# Tuning an antibody Fv against FabZ

The binder covers a FabZ surface made of a charged loop near the N terminus, the helix that follows it, and the end of another helix, where hydrophobic side chains lie beside a glutamate.

FabZ sequence: MNILPRKITDKAVVENLIPQKAPFVMVDSLHAFSSEMITAGLTVTADNLFTDNNNFQESGIIEHMAQSVALHTGYDFFLKEEHAPTGYIGAIKKITIEELPKVGDTLITTVHILQEFMGITLVSVSTKCNGEVIAIGEMKTALA

Starting design: VH: QVQLQESGPGLVKPSQTLSLTCSFSGFSLNTDGIGVGWIRQPSGKGLEWLAYIAYDDDAEYNPSLKSRLTISKDTSKNQVSLKITSVTAADTAVYFCARAKDDTIDYWGQGTLVTVSS VL: DIQMTQSTSSLSASVGDRVTITCRASQRIAHFLAWYQQKPGKAVKLLIYYNNYLYSGVPSRFSGSGSGTDYTLTISSLQQEDFATYFCQQYRSYPYTFGQGTKLEIK

Predicted structure:
Amino acid sequence: MNILPRKITDKAVVENLIPQKAPFVMVDSLHAFSSEMITAGLTVTADNLFTDNNNFQESGIIEHMAQSVALHTGYDFFLKEEHAPTGYIGAIKKITIEELPKVGDTLITTVHILQEFMGITLVSVSTKCNGEVIAIGEMKTALA
Amino acid sequence: QVQLQESGPGLVKPSQTLSLTCSFSGFSLNTDGIGVGWIRQPSGKGLEWLAYIAYDDDAEYNPSLKSRLTISKDTSKNQVSLKITSVTAADTAVYFCARAKDDTIDYWGQGTLVTVSS
Amino acid sequence: DIQMTQSTSSLSASVGDRVTITCRASQRIAHFLAWYQQKPGKAVKLLIYYNNYLYSGVPSRFSGSGSGTDYTLTISSLQQEDFATYFCQQYRSYPYTFGQGTKLEIK
């Protein structure tokens, strides 16, 4: 159940919810949130670190997915008014990327929390571009 | 360069409908995350949030006034309107329109005084 | 509805003073708090949003702090142009509600 009443598109607010800093920030908006999911966005720019020759590279998509997972933890702790713990990607599984986004495209990534135990979280991730799923995968993350 | 300007009748008789228009420039109400709303301030009293309409036509009303309020937008004219039915002296106030981005009010108009008097 | 209370309706201060204005919510609002400045004949201005983010173009002498139900606007060195009325506002849940205001006057 989404508990976010409106999107958050203020980049400064979104950036402060994750540990990465410019120019390594690969999320720019928060679209939906619950204890089990997050939906995050990124508009691809020509000067993005992972943009090459008008295309947003595979490594950029994976980083965007990872930062979407980090954003869930960051926003959860923001609501609790607590400091978010450091998170790590422990494993990336079953990543499939069908096509690369172009400059001007907006990525919408949905993360589902599948399982959480003792600071280890298993998630599924799905990225849409232009209404179509272009990437899917699973990640295992851990808190320090 | 975001600007909002309220216009209204100045004086309204009790039991009539108060109509207010907010004309704005420097942004479009079609922009994701943007909305326009109305706040009022009766003389010597605090600010009271009235209503809000978003880029996606989602509208929210203050529950205490909802039966009397109608908010609408005309995106092609860059206007948002508020109607308040069955006005009384309690509706005498300065009325502000304001822009919100992600529910944060970031620009206000200068306000227009509306007096309800017989 | 969430009530916002500014217990001080009026403050007197001199240019150069450090000024603190407080705001209390009737229930926890997390970071969903904004501060506004109102001067007669002028449009209301946003100063602080999400509790402690400084709005673009606002002087750095303004800052916000607080958590839970208790929030504070601080002006670190008061300037002539800062004499105004200051309002807090919660936007955690509808209806959005405002404090009664604190008028900052020249001493």

Numbering is sequential along each chain, not by an antibody scheme. Binder residues are labelled VH or VL, and unlabelled residues belong to FabZ. All structures and binding effects here are computed, and none has been tested experimentally. Each variant is compared with the reference, the best design so far.

## VH G to A at position 35, D to T at 103; VL Y to F at 53

Q: How do these mutations affect the starting design?

A: They are expected to enhance affinity, and the variant becomes the reference. VL F53 gives up a hydrogen bond to N16 but touches A12 as well as V13 and N16, suggesting that a nonpolar ring suits this helix. VH T103 stays against R6 without the former salt bridge, and VH A35 makes no stable contact. No single mutation can be credited.

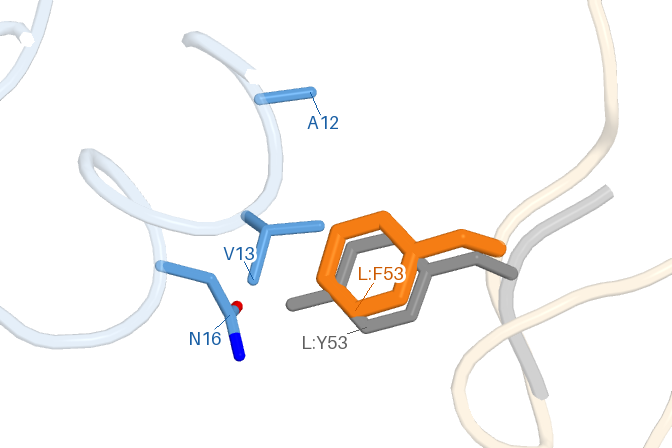
VL Y to F at position 53 beside A12, V13 and N16, with the old side chain gray, the new one orange and FabZ residues blue. Only one of the repeated predictions is pictured each time, with dashes for its possible hydrogen bonds; the text follows the consensus of the predictions, so the two can differ.

## VL A to R at position 30, Y to W at 49, F to M at 53

Q: What follows from altering CDR-L1, CDR-L2 and the adjoining framework?

A: Predicted affinity falls sharply, so the reference stands. In the reference, VL A30 touches E81, VL Y49 hydrogen-bonds to D10, and VL F53 covers the first helix. The variant cannot be placed reliably on FabZ, so crowding by larger side chains is only a guess.

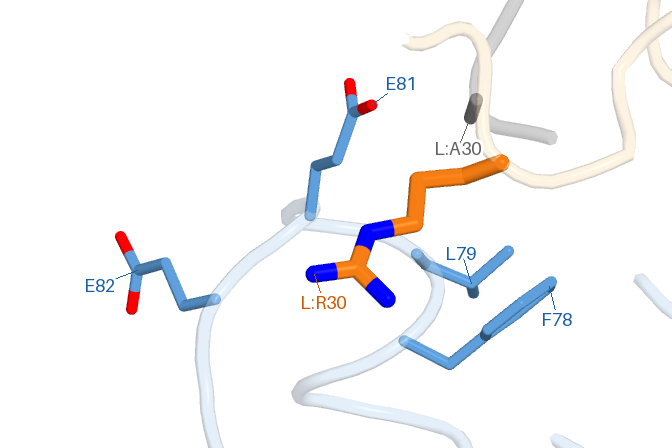
VL A to R at position 30, with F78, L79, E81 and E82.

## VH Y to W at positions 52 and 55; VL H to M at 31

Q: How do larger CDR-H2 rings fare alongside a CDR-L1 methionine?

A: They are expected to reduce affinity greatly and are dropped. VL M31 keeps histidine's contacts with F78 and E81, but VL R28 and VL A30 stop packing against E81. VH position 55 trades a glancing contact with K7 for one with R6, while VH position 52 remains unengaged. These modest shifts do not fully explain the loss.

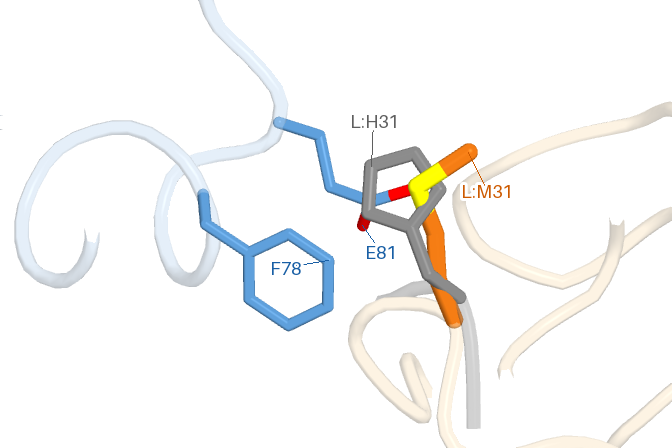
VL H to M at position 31, with F78 and E81.

## VH A to L at position 100; VL H to Y at 31

Q: What does added bulk in CDR-H3 and CDR-L1 do?

A: The pair is expected to enhance affinity and is carried forward. VL Y31 lies against F78 and E81 as histidine did, perhaps covering them better with its larger ring. VH L100, like alanine, has no stable contact here, while VH Y55 gains a hydrogen bond to K7. Either mutation could be responsible.

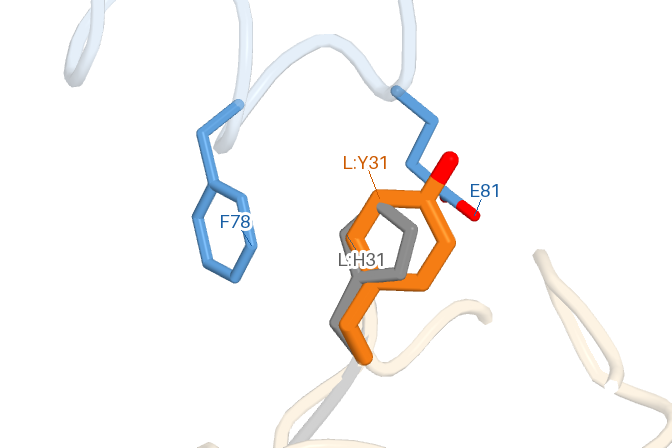
VL H to Y at position 31, with F78 and E81.

## VH D to G at position 102; VL F to Q at 32, F to Y at 53

Q: What if CDR-H3 loses an acid while VL becomes more polar?

A: A large reduction in affinity is expected, and the reference holds. VH D102 lay along K7, I8 and T9, hydrogen-bonding to the side chain and backbone of T9. Glycine offers only a backbone hydrogen bond to R6. VL Q32 merely brushes F78 and L79, where phenylalanine packed, and the salt bridge from VH D58 to R6 disappears. VL Y53 regains its bond to N16, apparently too little to compensate.

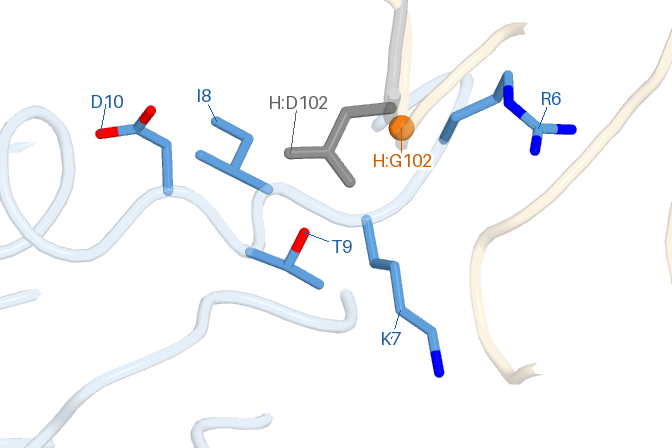
VH D to G at position 102, with the loop from R6 to D10.

## VH D to Q at positions 32 and 56; VL Y to V at 50

Q: What comes of neutralizing acids in CDR-H1 and CDR-H2 and shrinking a CDR-L2 residue?

A: Modelled affinity drops steeply, and the variant is set aside. VH Q32 replaces a salt bridge to K7 with a hydrogen bond, and VH positions 56 and 58 lose their salt bridges to R6. VL V50 reaches F78 but no longer spans to V13. Weaker charge pairing and thinner packing may both contribute.

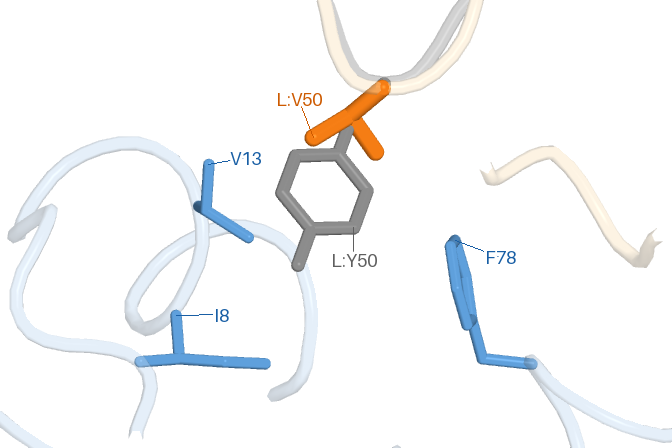
VL Y to V at position 50, with I8, V13 and F78.

## VH A to E at position 35; VL A to G at 30, F to Y at 53

Q: How does a new CDR-H1 acid combine with two small VL changes?

A: The combination is expected to reduce affinity substantially and is not kept. Glycine removes the VL A30 methyl group beside L79 and E81, and VH E35 puts a charge where alanine had no stable target contact. With no dependable model of the complex, the cause remains open.

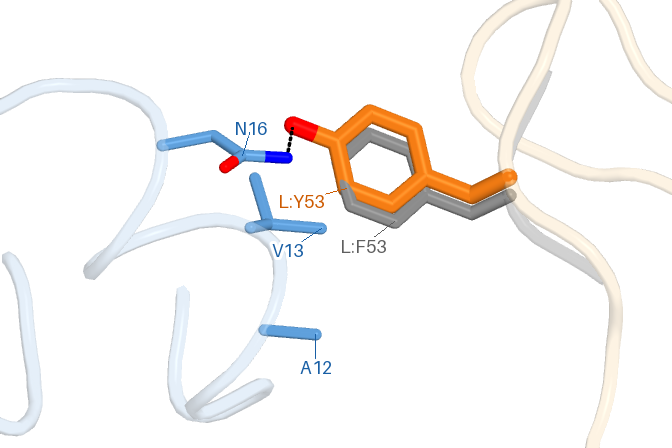
VL F to Y at position 53, with A12, V13 and N16.

## VH D to G at position 102; VL F to Y at 53, Y to W at 55

Q: How does the CDR-H3 glycine fare with VL F32 intact?

A: Much lower affinity is again predicted, leaving the reference unchanged. VH G102 only grazes R6 and K7, and aspartate's hydrogen bonds to T9 are gone. VL Y53 adds a bond to N16, and VL position 55 stays unengaged. The lost hold on the loop is the likeliest explanation.

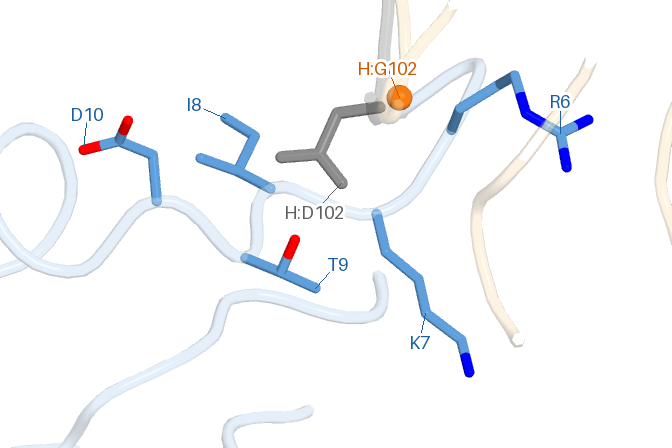
VH D to G at position 102, with R6, K7, I8, T9 and D10.

## VH G to D at position 33, A to D at 54; VL Y to F at 91

Q: What happens when VH gains two acids and CDR-L3 loses a hydroxyl?

A: This variant is expected to enhance affinity and becomes the reference. VH D54 forms a salt bridge with R6, which alanine only brushed, and VH D33 lightly touches R6 and T9. Neither residue at VL position 91 makes a stable contact. Extra negative charge near the basic loop may outweigh losing the VH D58 salt bridge to R6 and the VH Y55 hydrogen bond to K7.

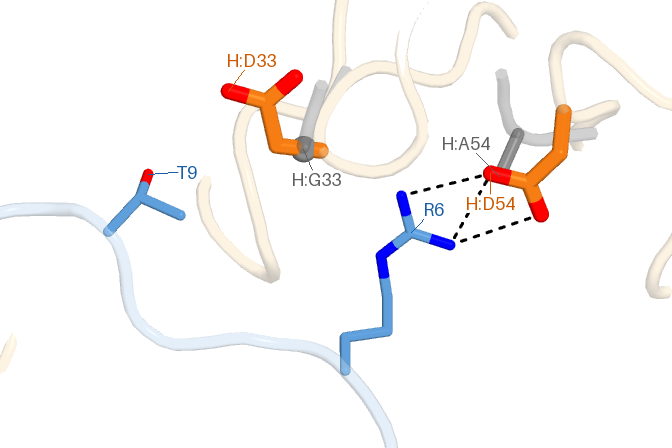
VH A to D at position 54 and G to D at position 33, with R6 and T9.

## VH D to T at position 102; VL Y to H at 49

Q: What do other polar side chains do at these CDR-H3 and framework sites?

A: They are expected to reduce affinity markedly, so neither is retained. VH T102 still touches K7 and T9 but loses the I8 contact and the hydrogen bonds to T9. VL H49 keeps the bond to D10 but no longer reaches V13. Although VL Y50 picks up I8, VH D54 loses its salt bridge to R6.

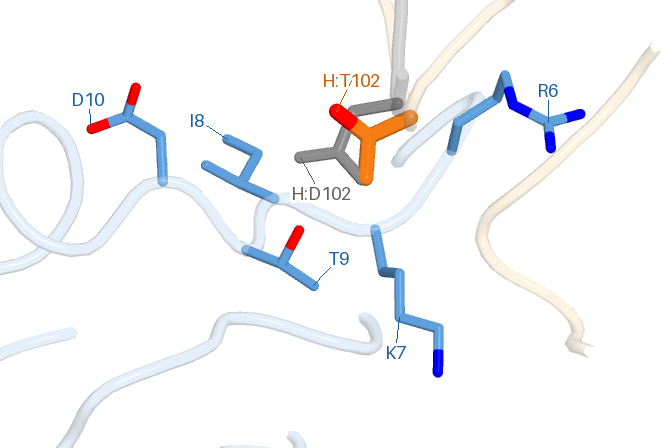
VH D to T at position 102, with the loop from R6 to D10.

## VH A to M at position 35, D to A at 54, D to G at 102

Q: What results from a longer CDR-H1 side chain and two fewer acids?

A: Computed affinity is far lower, and the reference stays. VH M35 meets R6 more fully than alanine did, and VH D33 gains a hydrogen bond to T9. These gains seem unable to replace the VH D54 salt bridge to R6 and the hold of VH D102 on K7, I8 and T9.

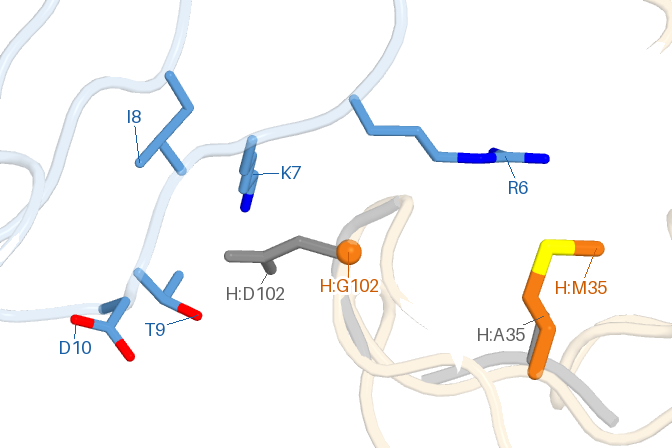
VH D to G at position 102 and A to M at position 35, with R6 through D10.

## VH A to P at position 35, L to P at 100; VL Y to H at 31

Q: How do two VH prolines and a return to the CDR-L1 histidine perform?

A: Together they are expected to reduce affinity greatly and are discarded. VH P35 rests against R6, but VH P100 loses leucine's contact with it. VL H31 adds a hydrogen bond to the F78 backbone. The salt bridges from VH D32 to K7 and VH D54 to R6 vanish, possibly because proline's constrained backbone reshapes the loops.

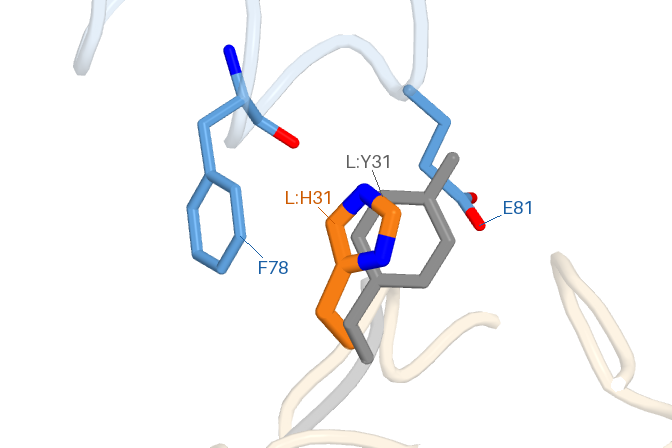
VL Y to H at position 31, with F78 and E81.

## VH D to E at position 33, D to K at 102; VL F to L at 53

Q: What does a CDR-H3 charge reversal do alongside two milder mutations?

A: A steep fall in affinity is predicted, so the reference remains. No reliable bound arrangement emerges to show new contacts. Lysine would plausibly be repelled by R6 and K7, and its side chain cannot accept hydrogen bonds from T9 as aspartate can.

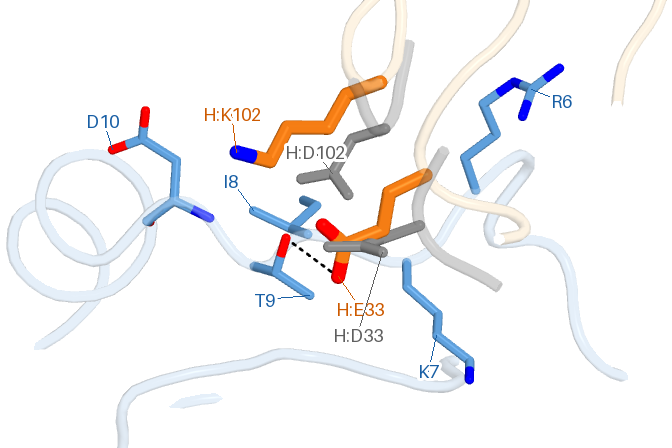
VH D to K at position 102 and D to E at position 33, with R6 through D10.

## VH D to N at position 102; VL R to F at 28, Y to R at 31

Q: What if the CDR-H3 acid becomes an amide and the CDR-L1 arginine moves?

A: The variant is expected to reduce affinity sharply and is not adopted. VH N102 preserves the hydrogen bonds to T9 but leaves K7, and VH D54 loses its salt bridge to R6. VL R31 takes over the salt bridge to E81, while VL F28 loses the bond to the L79 backbone. New hydrogen bonds form to T9, F78 and E81 without rescuing the design. Charge at VH position 102 may therefore matter, though its effect is not isolated.

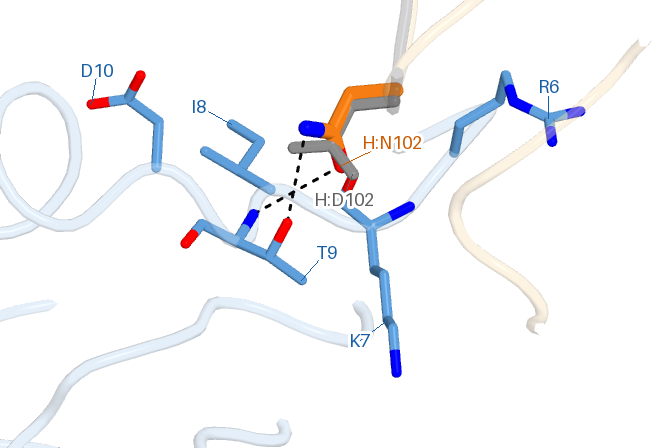
VH D to N at position 102, with the loop from R6 to D10.

## The resulting design and what FabZ favors

The best design is the ninth variant, which also carries the mutations of the first and fourth. Its predicted affinity is far above that of the start.

Final design: VH: QVQLQESGPGLVKPSQTLSLTCSFSGFSLNTDDIAVGWIRQPSGKGLEWLAYIDYDDDAEYNPSLKSRLTISKDTSKNQVSLKITSVTAADTAVYFCARLKDTTIDYWGQGTLVTVSS VL: DIQMTQSTSSLSASVGDRVTITCRASQRIAYFLAWYQQKPGKAVKLLIYYNNFLYSGVPSRFSGSGSGTDYTLTISSLQQEDFATYFCQQFRSYPYTFGQGTKLEIK

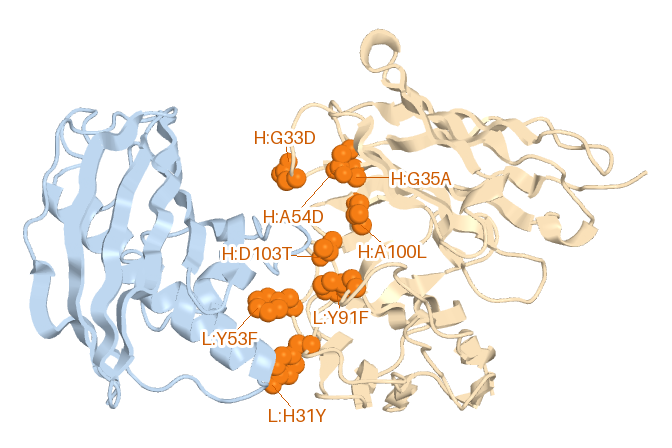
The final complex, with FabZ pale blue, the binder pale orange and side chains that differ from the start as orange spheres.

Against the basic loop, the predictions favor acids: VH D32 pairs with K7, VH D54 pairs with R6, and VH D102 hydrogen-bonds to T9. VH L100 and VH T103 add packing against R6. Every variant replacing VH D102 fares far worse, although each carries other mutations too.

Across the helices, they favor aromatic rings. VL Y49, Y50 and F53 gather around V13, with VL Y49 also bonding to D10, while VL Y31 and F32 cover F78. At the edge, VL R28 pairs with E81 beside the small VL A30.

With the caveat that mutations always come in groups, the predictions argue against removing the acids that face R6 and K7, replacing the contacting VL rings with smaller or nonaromatic side chains, and putting prolines at VH positions 35 and 100.